Mutations in an antibody Fv against the albA carrier domain

The target is the carrier domain of the non-reducing polyketide synthase albA from Aspergillus brasiliensis.

Target sequence (residues unprefixed): PSAPSLVKRALTILAEEVGLSESELTDELVFADYGVDSLLSLTVTGRYREELDIDLESSVFIDQPTVKDFKQFLAPMS

Starting Fv (heavy chain H: and light chain L:, each numbered sequentially): VH: QITLKESGPTLVKPTQTLTLTCTFSGFSLETEIGGKSWIRQPPGKALEWLASITRADIEKYNPSLKSRLTVTKDTSKNQVVLTMTNMDPVDTATYYCARLFLLVFDYWGQGTLVTVSS VL: DIQMTQSPSSLSTSVGDRVTITCRASQDVYDLLAWYQQKPGKAPKLLIYDADELASGVASRFSGSGSGTDFTFTISSLQPEDVATYFCQQSKRTLYTFGQGTKLEIK

The two are predicted to dock like this:
């Protein structure tokens, strides 16, 4: 790719806040099972708004329950 | 084609307030994501980020200079404005505006040299 | 603050030579590091992002590598138009910080 990726940046922020490496954020990972609760969701989406200039509801990690779902959700936004 | 152009005074006296304007072309401040940033470079020295403002009006400032900086946006004119108070000769630098896109500065204005001297 | 330290501060080499510039971050920045070229009197131009990704329209002789705290920028075969100062920038934290630059000249 010749330009930065929204998906890559969003996953980098998520990994940091969850305490995982990006390689540990496999497509099969279920957010609820890995500690992505309502507080963490607010923190992560707050960073998306401030750093990436995208507005996501904190419910996004419930509505998109896996990493794969979340990637697919973000793809058309970039 | 995205272009950015800085405008404002080139000579400022110590203690005065500097006001610089960045005009964007080919990029809508109202609708497109990306931070609008001010970065300065003293002669022969490193670049120093000053401030950014997002499409959603979130302002971020370099903590060492925050008390002296204000960034605002006028979407109707497609402009971003930087105000820096209490200028000092050490603030002599070329001031750039730049687009911050996904944490990288991908488009830059040509810069404007601001000299602070009595 | 994440401090970025470049070496060398200046470098003089011949056309066709391989040029290597390094950048060290004071803390882990993953692969979130960019390299810029700044020609005299001009604004910086983005060359590389995410440590090793070439920006659009950038010549293939430019490359980057590294992760964590240690990063390398390489020009495989120096050309006359490559005379410039080169800067790294960490893109992990929103207090954006730049290396002090490496001035590249031809001799």
């Amino acid at each position: 790719p010749s330009a930065p990726s929204l998906v890559k940046r969003a996953l980098t922020i998520l990994a940091e806040e969850v305490g995982l490496s990006e390689s540990e954020l496999t497509d099969e990972l279920v957010f609820a099972d890995y500690g992505v609760d309502s507080l963490l969701s607010l923190t992560v989406t707050g960073r998306y708004r401030e750093e990436l200039d995208i507005d996501l509801e904190s419910s996004v990690f419930i509505d998109q329950p896996t990493v794969k779902d979340f990637k697919q959700f973000l793809a058309p936004m970039s | 084609q995205i272009t950015l152009k800085e405008s404002g005074p080139t000579l400022v006296k110590p203690t005065q307030t500097l006001t610089l304007t960045c005009t964007f072309s080919g990029f809508s401040l109202e609708t497109e994501i990306g931070g609008k940033s001010w970065i300065r470079q003293p002669p022969g020295k490193a670049l120093e980020w000053l401030a950014s403002i997002t499409r959603a009006d979130i302002e971020k400032y370099n903590p060492s200079l925050k008390s002296r900086l204000t960034v605002t946006k006028d979407t109707s004119k497609n402009q971003v404005v930087l105000t820096m108070t209490n200028m000092d000769p050490v603030d002599t630098a070329t001031y750039y505006c730049a687009r911050l896109f996904l944490l990288v500065f991908d488009y830059w204005g040509q810069g404007t040299l601001v000299t602070v001297s009595s | 603050d994440i401090q970025m330290t470049q070496s060398p501060s200046s470098l003089s080499t011949s056309v066709g030579d391989r040029v290597t510039i390094t950048c060290r971050a004071s803390q882990d920045v993953y692969d979130l590091l960019a390299w810029y070229q700044q020609k005299p009197g001009k604004a910086p131009k983005l060359l590389i992002y995410d440590a090793d990704e070439l920006a659009s329209g950038v010549a293939s002789r430019f490359s980057g590598s590294g992760s964590g705290t240690d990063f390398t920028f390489t020009i495989s075969s120096l050309q006359p138009e490559d005379v410039a100062t080169y800067f790294c920038q960490q893109s992990k934290r929103t207090l954006y910080t730049f290396g002090q630059g490496t001035k590249l000249e031809i001799k």

All structures and effects on binding are computed predictions, not measurements.

The pair H:E32->D and L:S56->Y is likely, relative to the starting design, to be highly detrimental to binding. The acid in CDR-H1 only grazes D53 at either length, while the tyrosine in CDR-L2 lies against S2 and forms a backbone hydrogen bond with it. The light chain gains contact with T12 and E16, but H:G34 loses its backbone hydrogen bond to D53 and L:D31 nears the like-charged E22. These costs may outweigh the added packing, and neither mutation is kept.

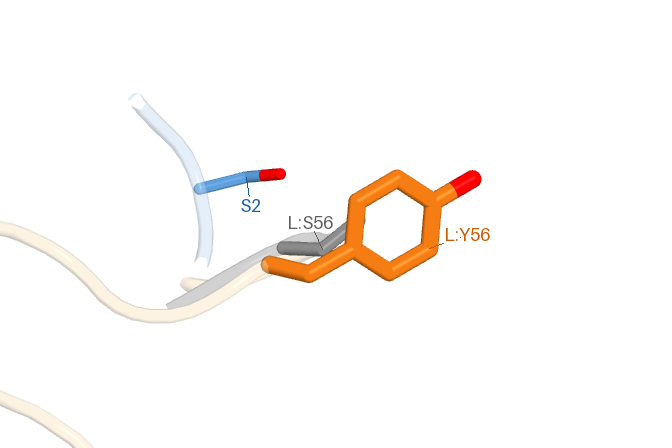
L:S56->Y beside S2, with the old side chain gray, the new one orange and the target blue. Throughout, dashed lines are the polar contacts of just the one model drawn; the discussion ignores those that don't recur across predictions.

The design with H:I58->R and L:L32->F has predicted binding on par with that of the start. The arginine gives up packing against E50 for salt bridges to D53 and D55, though it sits near the positive R49. The phenylalanine rests against K8, R9 and T12, which leucine hardly reached. Lost hydrogen bonds from H:G34 and H:R55 to D53 may offset these gains, and the start is retained.

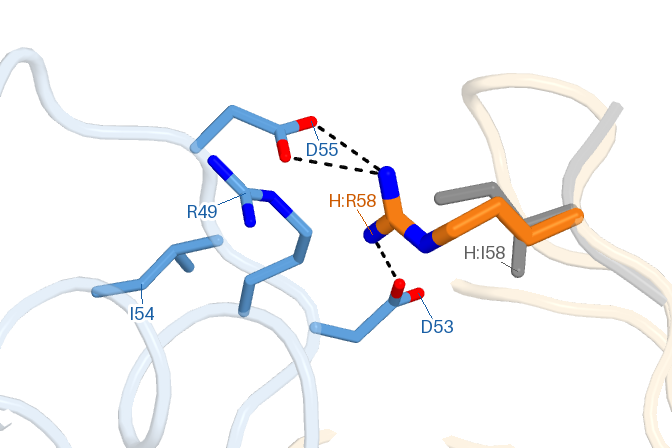
H:I58->R with R49, D53, I54 and D55, the old binder superimposed on the new pose.

The modeled complex suggests that H:I33->R with L:Y49->M loosens binding. The arginine extends from CDR-H1 to I54 and the backbone of M77, but H:R55 loses its backbone hydrogen bond to D53. The framework tyrosine covered S2, A3 and P4 and hydrogen bonded to the backbone of P1 and A3, whereas methionine meets only P4. Both mutations are dropped.

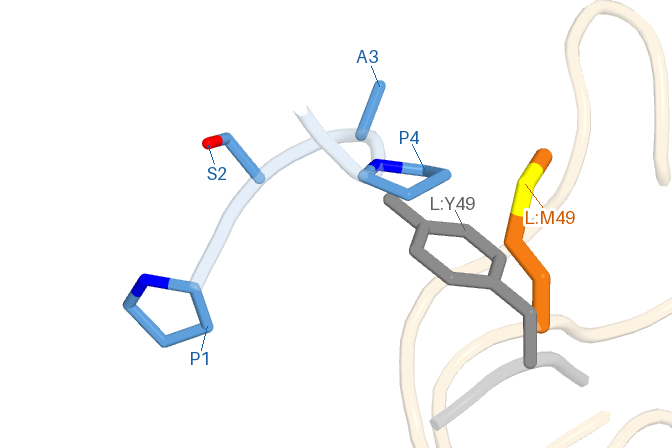
L:Y49->M beside P1, S2, A3 and P4.

For L:Y49->T alone, predicted affinity is compromised. Threonine still touches A3 and bonds to its backbone but misses P1, S2 and P4. The target's N-terminal stretch appears to need the broad face of a ring, so the tyrosine stays.

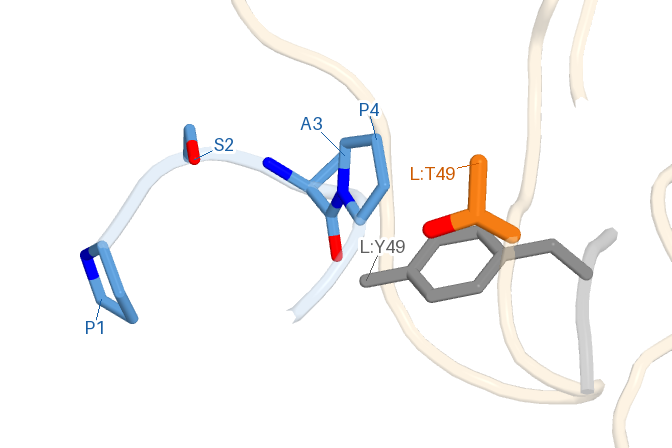
L:Y49->T beside P1, S2, A3 and P4.

Following H:R55->K, H:F101->M and L:E53->Y, the target is expected to be bound far less well than by the starting design. Beforehand, H:R55 hydrogen bonds to D53, H:F101 leans on P4 and L:E53 has no stable partner. The mutant cannot be placed reliably on the target, so contacts cannot explain the loss, and it is set aside.

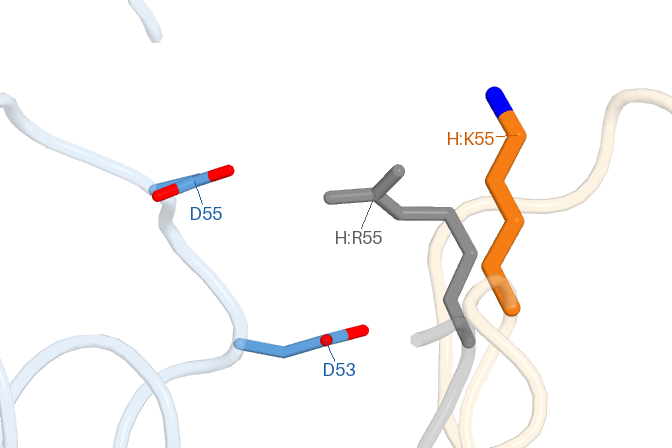
H:R55->K with D53 and D55.

With H:S28->N and H:E59->K, computed affinity improves. Neither position contacts the target consistently, before or after. Elsewhere, H:K36 gains a salt bridge to D53, H:R55 settles against D53 and H:A56 meets R49. The effect seems indirect, perhaps because the charge reversal in CDR-H2 suits the acidic surface from E50 to D55, although the mutations are not tested separately. This becomes the best design so far.

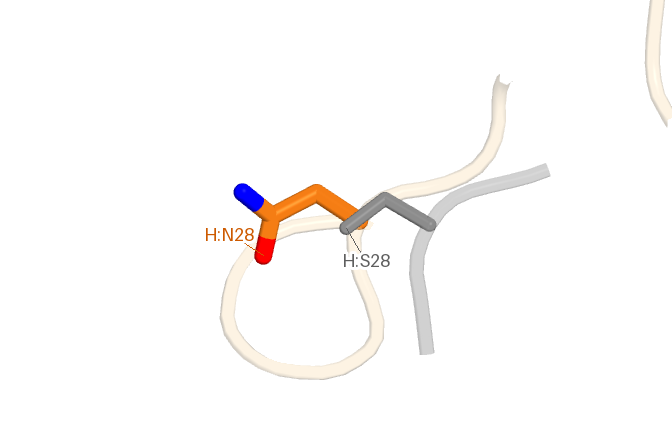
H:S28->N, with no target residue near enough to be drawn.

Adding H:G35->I and H:T54->V is likely beneficial for binding. In CDR-H1, isoleucine lays a side chain against E51 and D53, where glycine scarcely reached the target. In CDR-H2, valine presses against E50, which threonine only brushed. H:L103 loses contact with E51, but the new packing may compensate, and both mutations are carried forward.

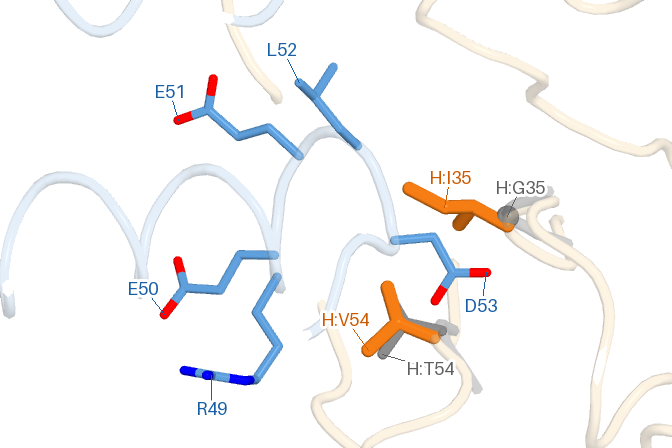
H:G35->I and H:T54->V with R49, E50, E51, L52 and D53.

The reversion H:V54->T gives predicted binding stronger than that of the best design so far, and is kept. Threonine only skims R49, E50 and D53, and H:K60 loses its packing against E50, so the contacts do not explain the gain. A hydroxyl may simply suit these charged surroundings better than a methyl group. The reversion also isolates H:G35->I as the source of the preceding improvement.

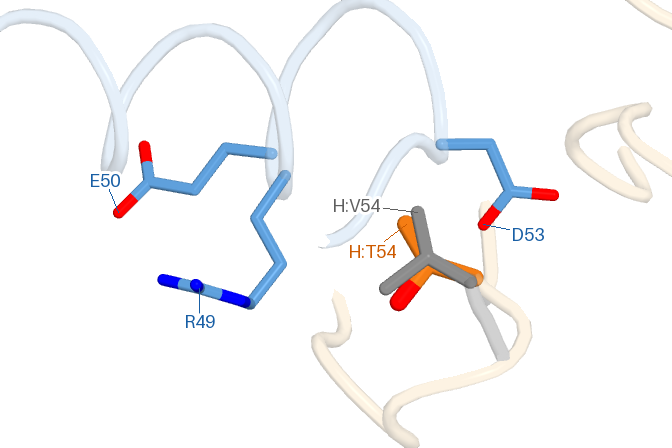
H:V54->T with R49, E50 and D53.

Modeling suggests that H:L29->I, L:Y49->F and L:L95->P together tighten binding. Phenylalanine still covers S2, A3 and P4 but lacks the hydrogen bond to A3, which implies that the ring matters more than the hydroxyl. The other two positions have no regular target contact, while H:R55 gains a salt bridge to D55 and H:K60 again lies against E50. No single mutation can be credited, and all three enter the best design so far.

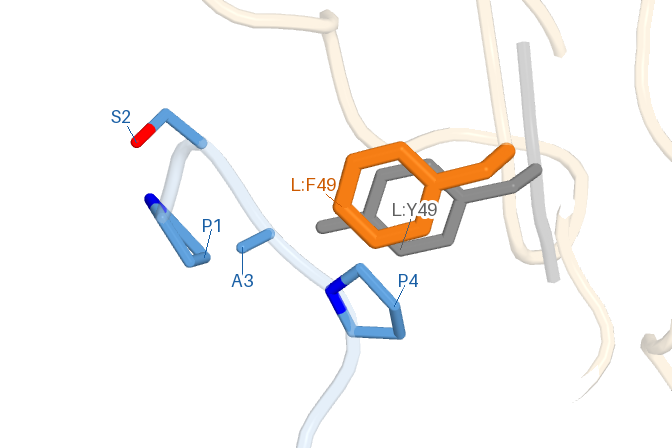
L:Y49->F beside P1, S2, A3 and P4.

For L:Y30->F, predicted affinity is essentially unaltered. The CDR-L1 tyrosine touches T12 and E16 and hydrogen bonds to the latter, whereas phenylalanine holds neither. A new salt bridge from L:K92 to E16 may make up the difference. The mutation is not adopted.

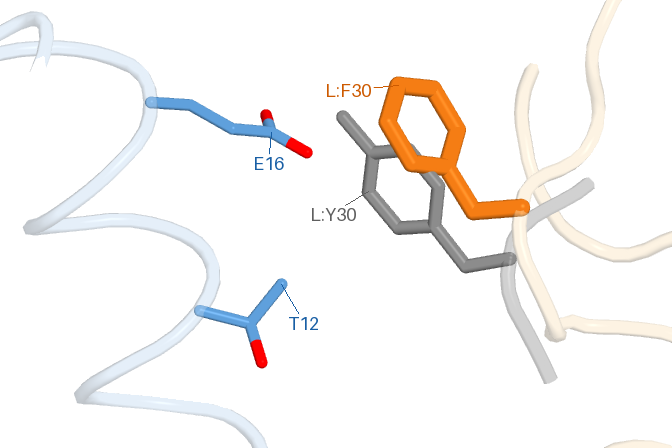
L:Y30->F with T12 and E16.

After H:A56->L and H:F101->Y, the target is expected to be bound about as well as by the best design so far. Leucine keeps contact with R49 and extends to D55, and tyrosine rests on P4 as phenylalanine did. Salt bridges from H:K36 to D53 and from H:R55 to D55 disappear, possibly cancelling the extra packing. Neither mutation is retained.

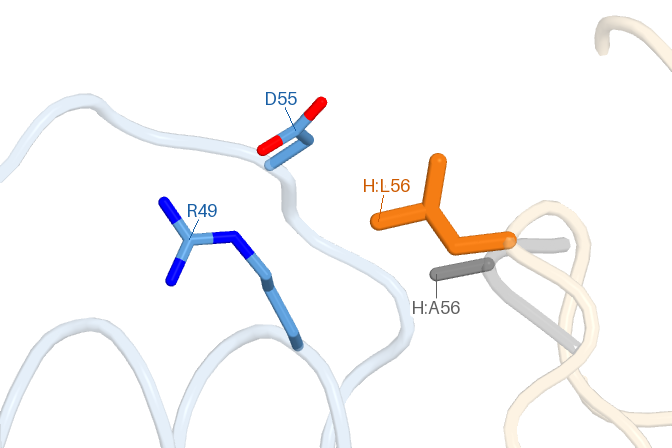
H:A56->L with R49 and D55.

With H:G34->A and H:I35->P, computed affinity worsens sharply. Alanine preserves the backbone hydrogen bond to D53, but proline touches only D53 where isoleucine also reached E51. New contacts from H:I33 to I54 and from H:T54 to D53 do not rescue the design, which is discarded. Both mutations restrict the backbone and may strain CDR-H1.

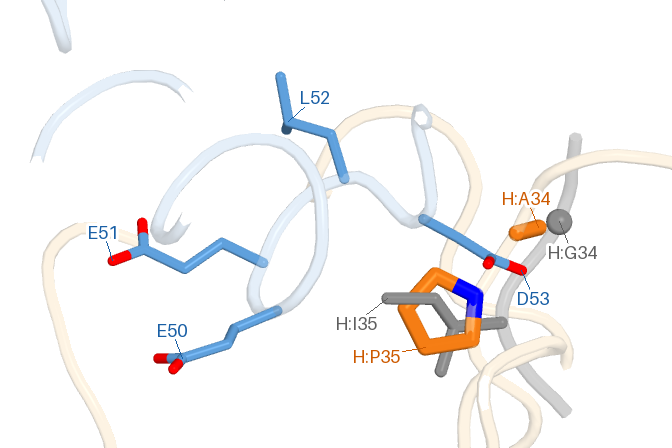
H:G34->A and H:I35->P with E50, E51, L52 and D53.

The pair H:V104->L and L:L54->F is likely detrimental to binding and is not kept. The light-chain position remains at the fringe of P1 and S2. In CDR-H3, leucine still meets P4, but H:F101 no longer does, and H:R55 loses its salt bridge to D55. The longer side chain may crowd its aromatic neighbor away from the proline.

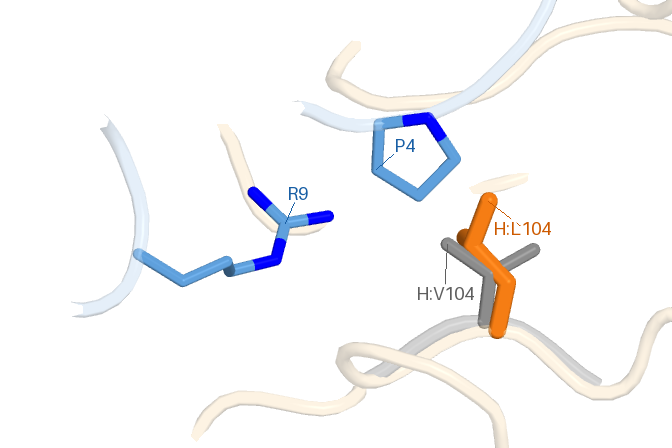
H:V104->L with P4 and R9.

The design carrying H:K60->T and H:F101->Y has predicted binding comparable to that of the best design so far. The short threonine loses the lysine's salt bridge and packing with E50, although H:T54 now lies against that residue, and tyrosine again keeps the contact with P4. The E50 salt bridge thus appears dispensable here. Neither mutation is carried forward.

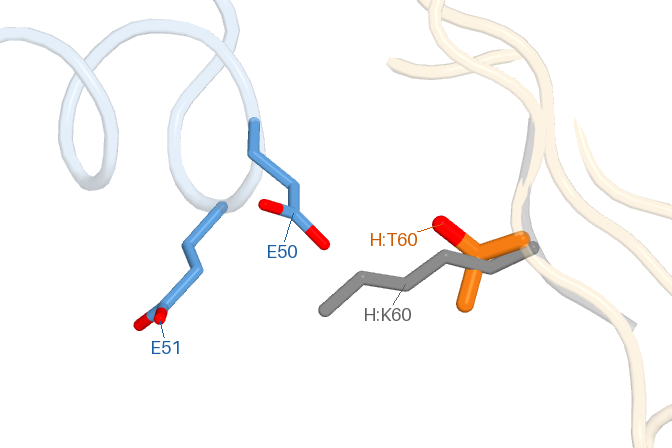
H:K60->T with E50 and E51.

The modeled complex suggests that H:I33->K with H:F101->I loosens binding. Lysine makes firmer contact with I54, but the new isoleucine hardly reaches P4, and the salt bridges from H:K36 to D53 and H:R55 to D55 are lost. Aromatic rings stack well against proline, so removing one plausibly contributes. Both mutations are dropped.

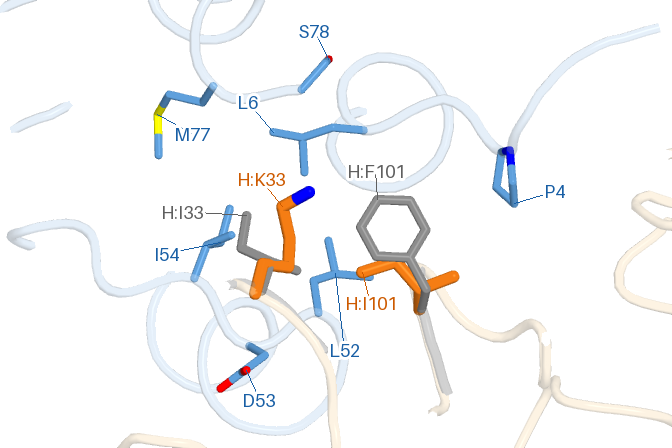
H:I33->K and H:F101->I with P4, L6, L52, D53, I54, M77 and S78.

For H:T54->D with L:D31->R, predicted affinity is about unchanged. The new aspartate forms a salt bridge with R49 but lies near the like-charged D53, and the arginine forfeits the salt bridge to K8. H:K36, H:R55 and H:I58 each lose a contact, while new packing against I54, S5 and E51 may restore the balance. The best design so far stands.

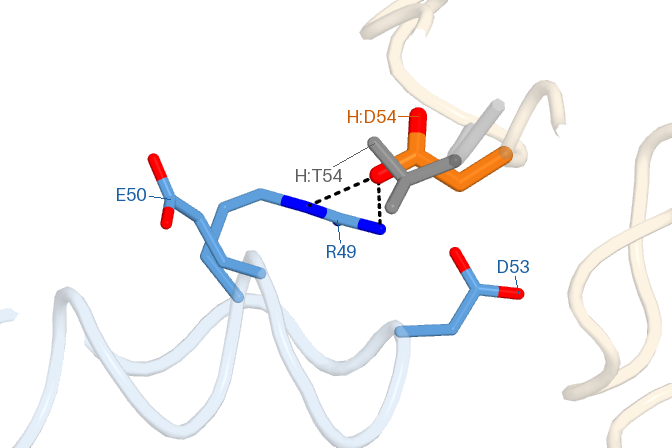
H:T54->D with R49, E50 and D53.

Following H:I58->H and L:F49->Q, the target is expected to be bound far more weakly than by the best design so far. Histidine keeps E50 but not R49, and glutamine gives up S2, A3 and P4. Despite some new packing elsewhere, the salt bridges from H:R55 to D55 and H:K60 to E50 also break. Two separate patches appear to suffer at once, and the design is rejected.

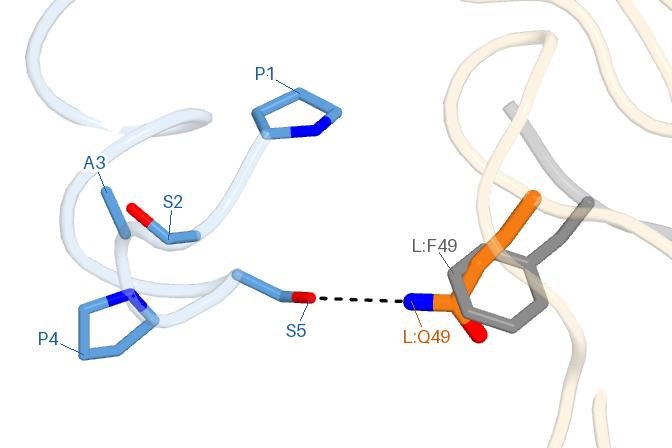
L:F49->Q beside P1, S2, A3, P4 and S5.

With H:R55->K and L:S56->P, computed affinity is maintained. Lysine reproduces the arginine's hydrogen bonds and packing with D53 and its salt bridges to D53 and D55, while proline only brushes P1 and S2. This suggests that the lysine alone does not account for the earlier triple mutant's loss, although the background differs. Neither mutation is adopted.

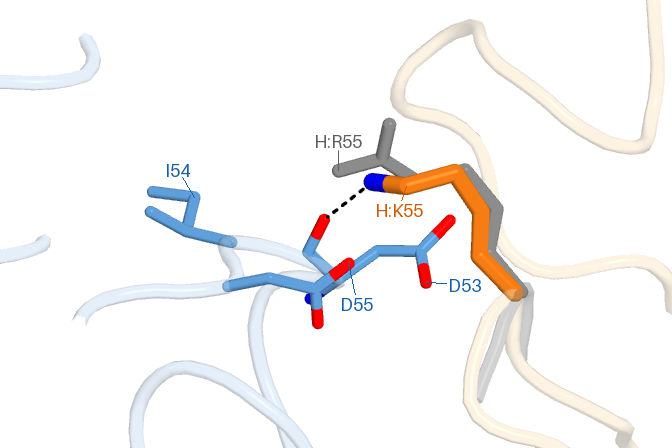
H:R55->K with D53, I54 and D55.

The best design overall carries H:S28->N, H:L29->I, H:G35->I, H:E59->K, L:Y49->F and L:L95->P. It is predicted to bind far better than the start, with a confidently modeled interface.

Final Fv: VH: QITLKESGPTLVKPTQTLTLTCTFSGFNIETEIGIKSWIRQPPGKALEWLASITRADIKKYNPSLKSRLTVTKDTSKNQVVLTMTNMDPVDTATYYCARLFLLVFDYWGQGTLVTVSS VL: DIQMTQSPSSLSTSVGDRVTITCRASQDVYDLLAWYQQKPGKAPKLLIFDADELASGVASRFSGSGSGTDFTFTISSLQPEDVATYFCQQSKRTPYTFGQGTKLEIK

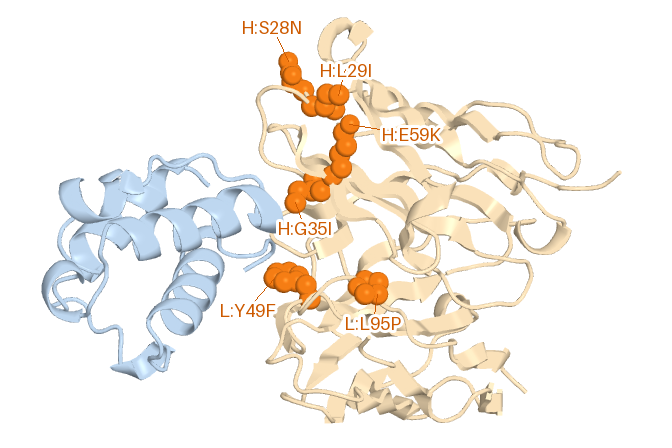
The final complex, with the target pale blue, the binder pale orange and side chains that differ from the start as orange spheres.

The predictions favor a binder that holds both the target's N-terminus and its acidic patch around D53. The first calls for aromatic rings at L:49 and H:101, with a compact valine at H:104 against P4. The second suits glycine at H:34, isoleucine at H:35, threonine rather than valine at H:54, and positive side chains at H:36 and H:55. H:L102 and H:L103 add hydrophobic packing, and L:D50 pairs with K8 and R9, while the polar contacts of H:K60, L:Y30 and L:D31 appear replaceable. The predictions disfavor non-aromatic residues at L:49 and, on the evidence of combined mutations only, loss of the H:101 ring, extra bulk at H:104, a positive charge at H:33 and a stiffened backbone at H:34 and H:35.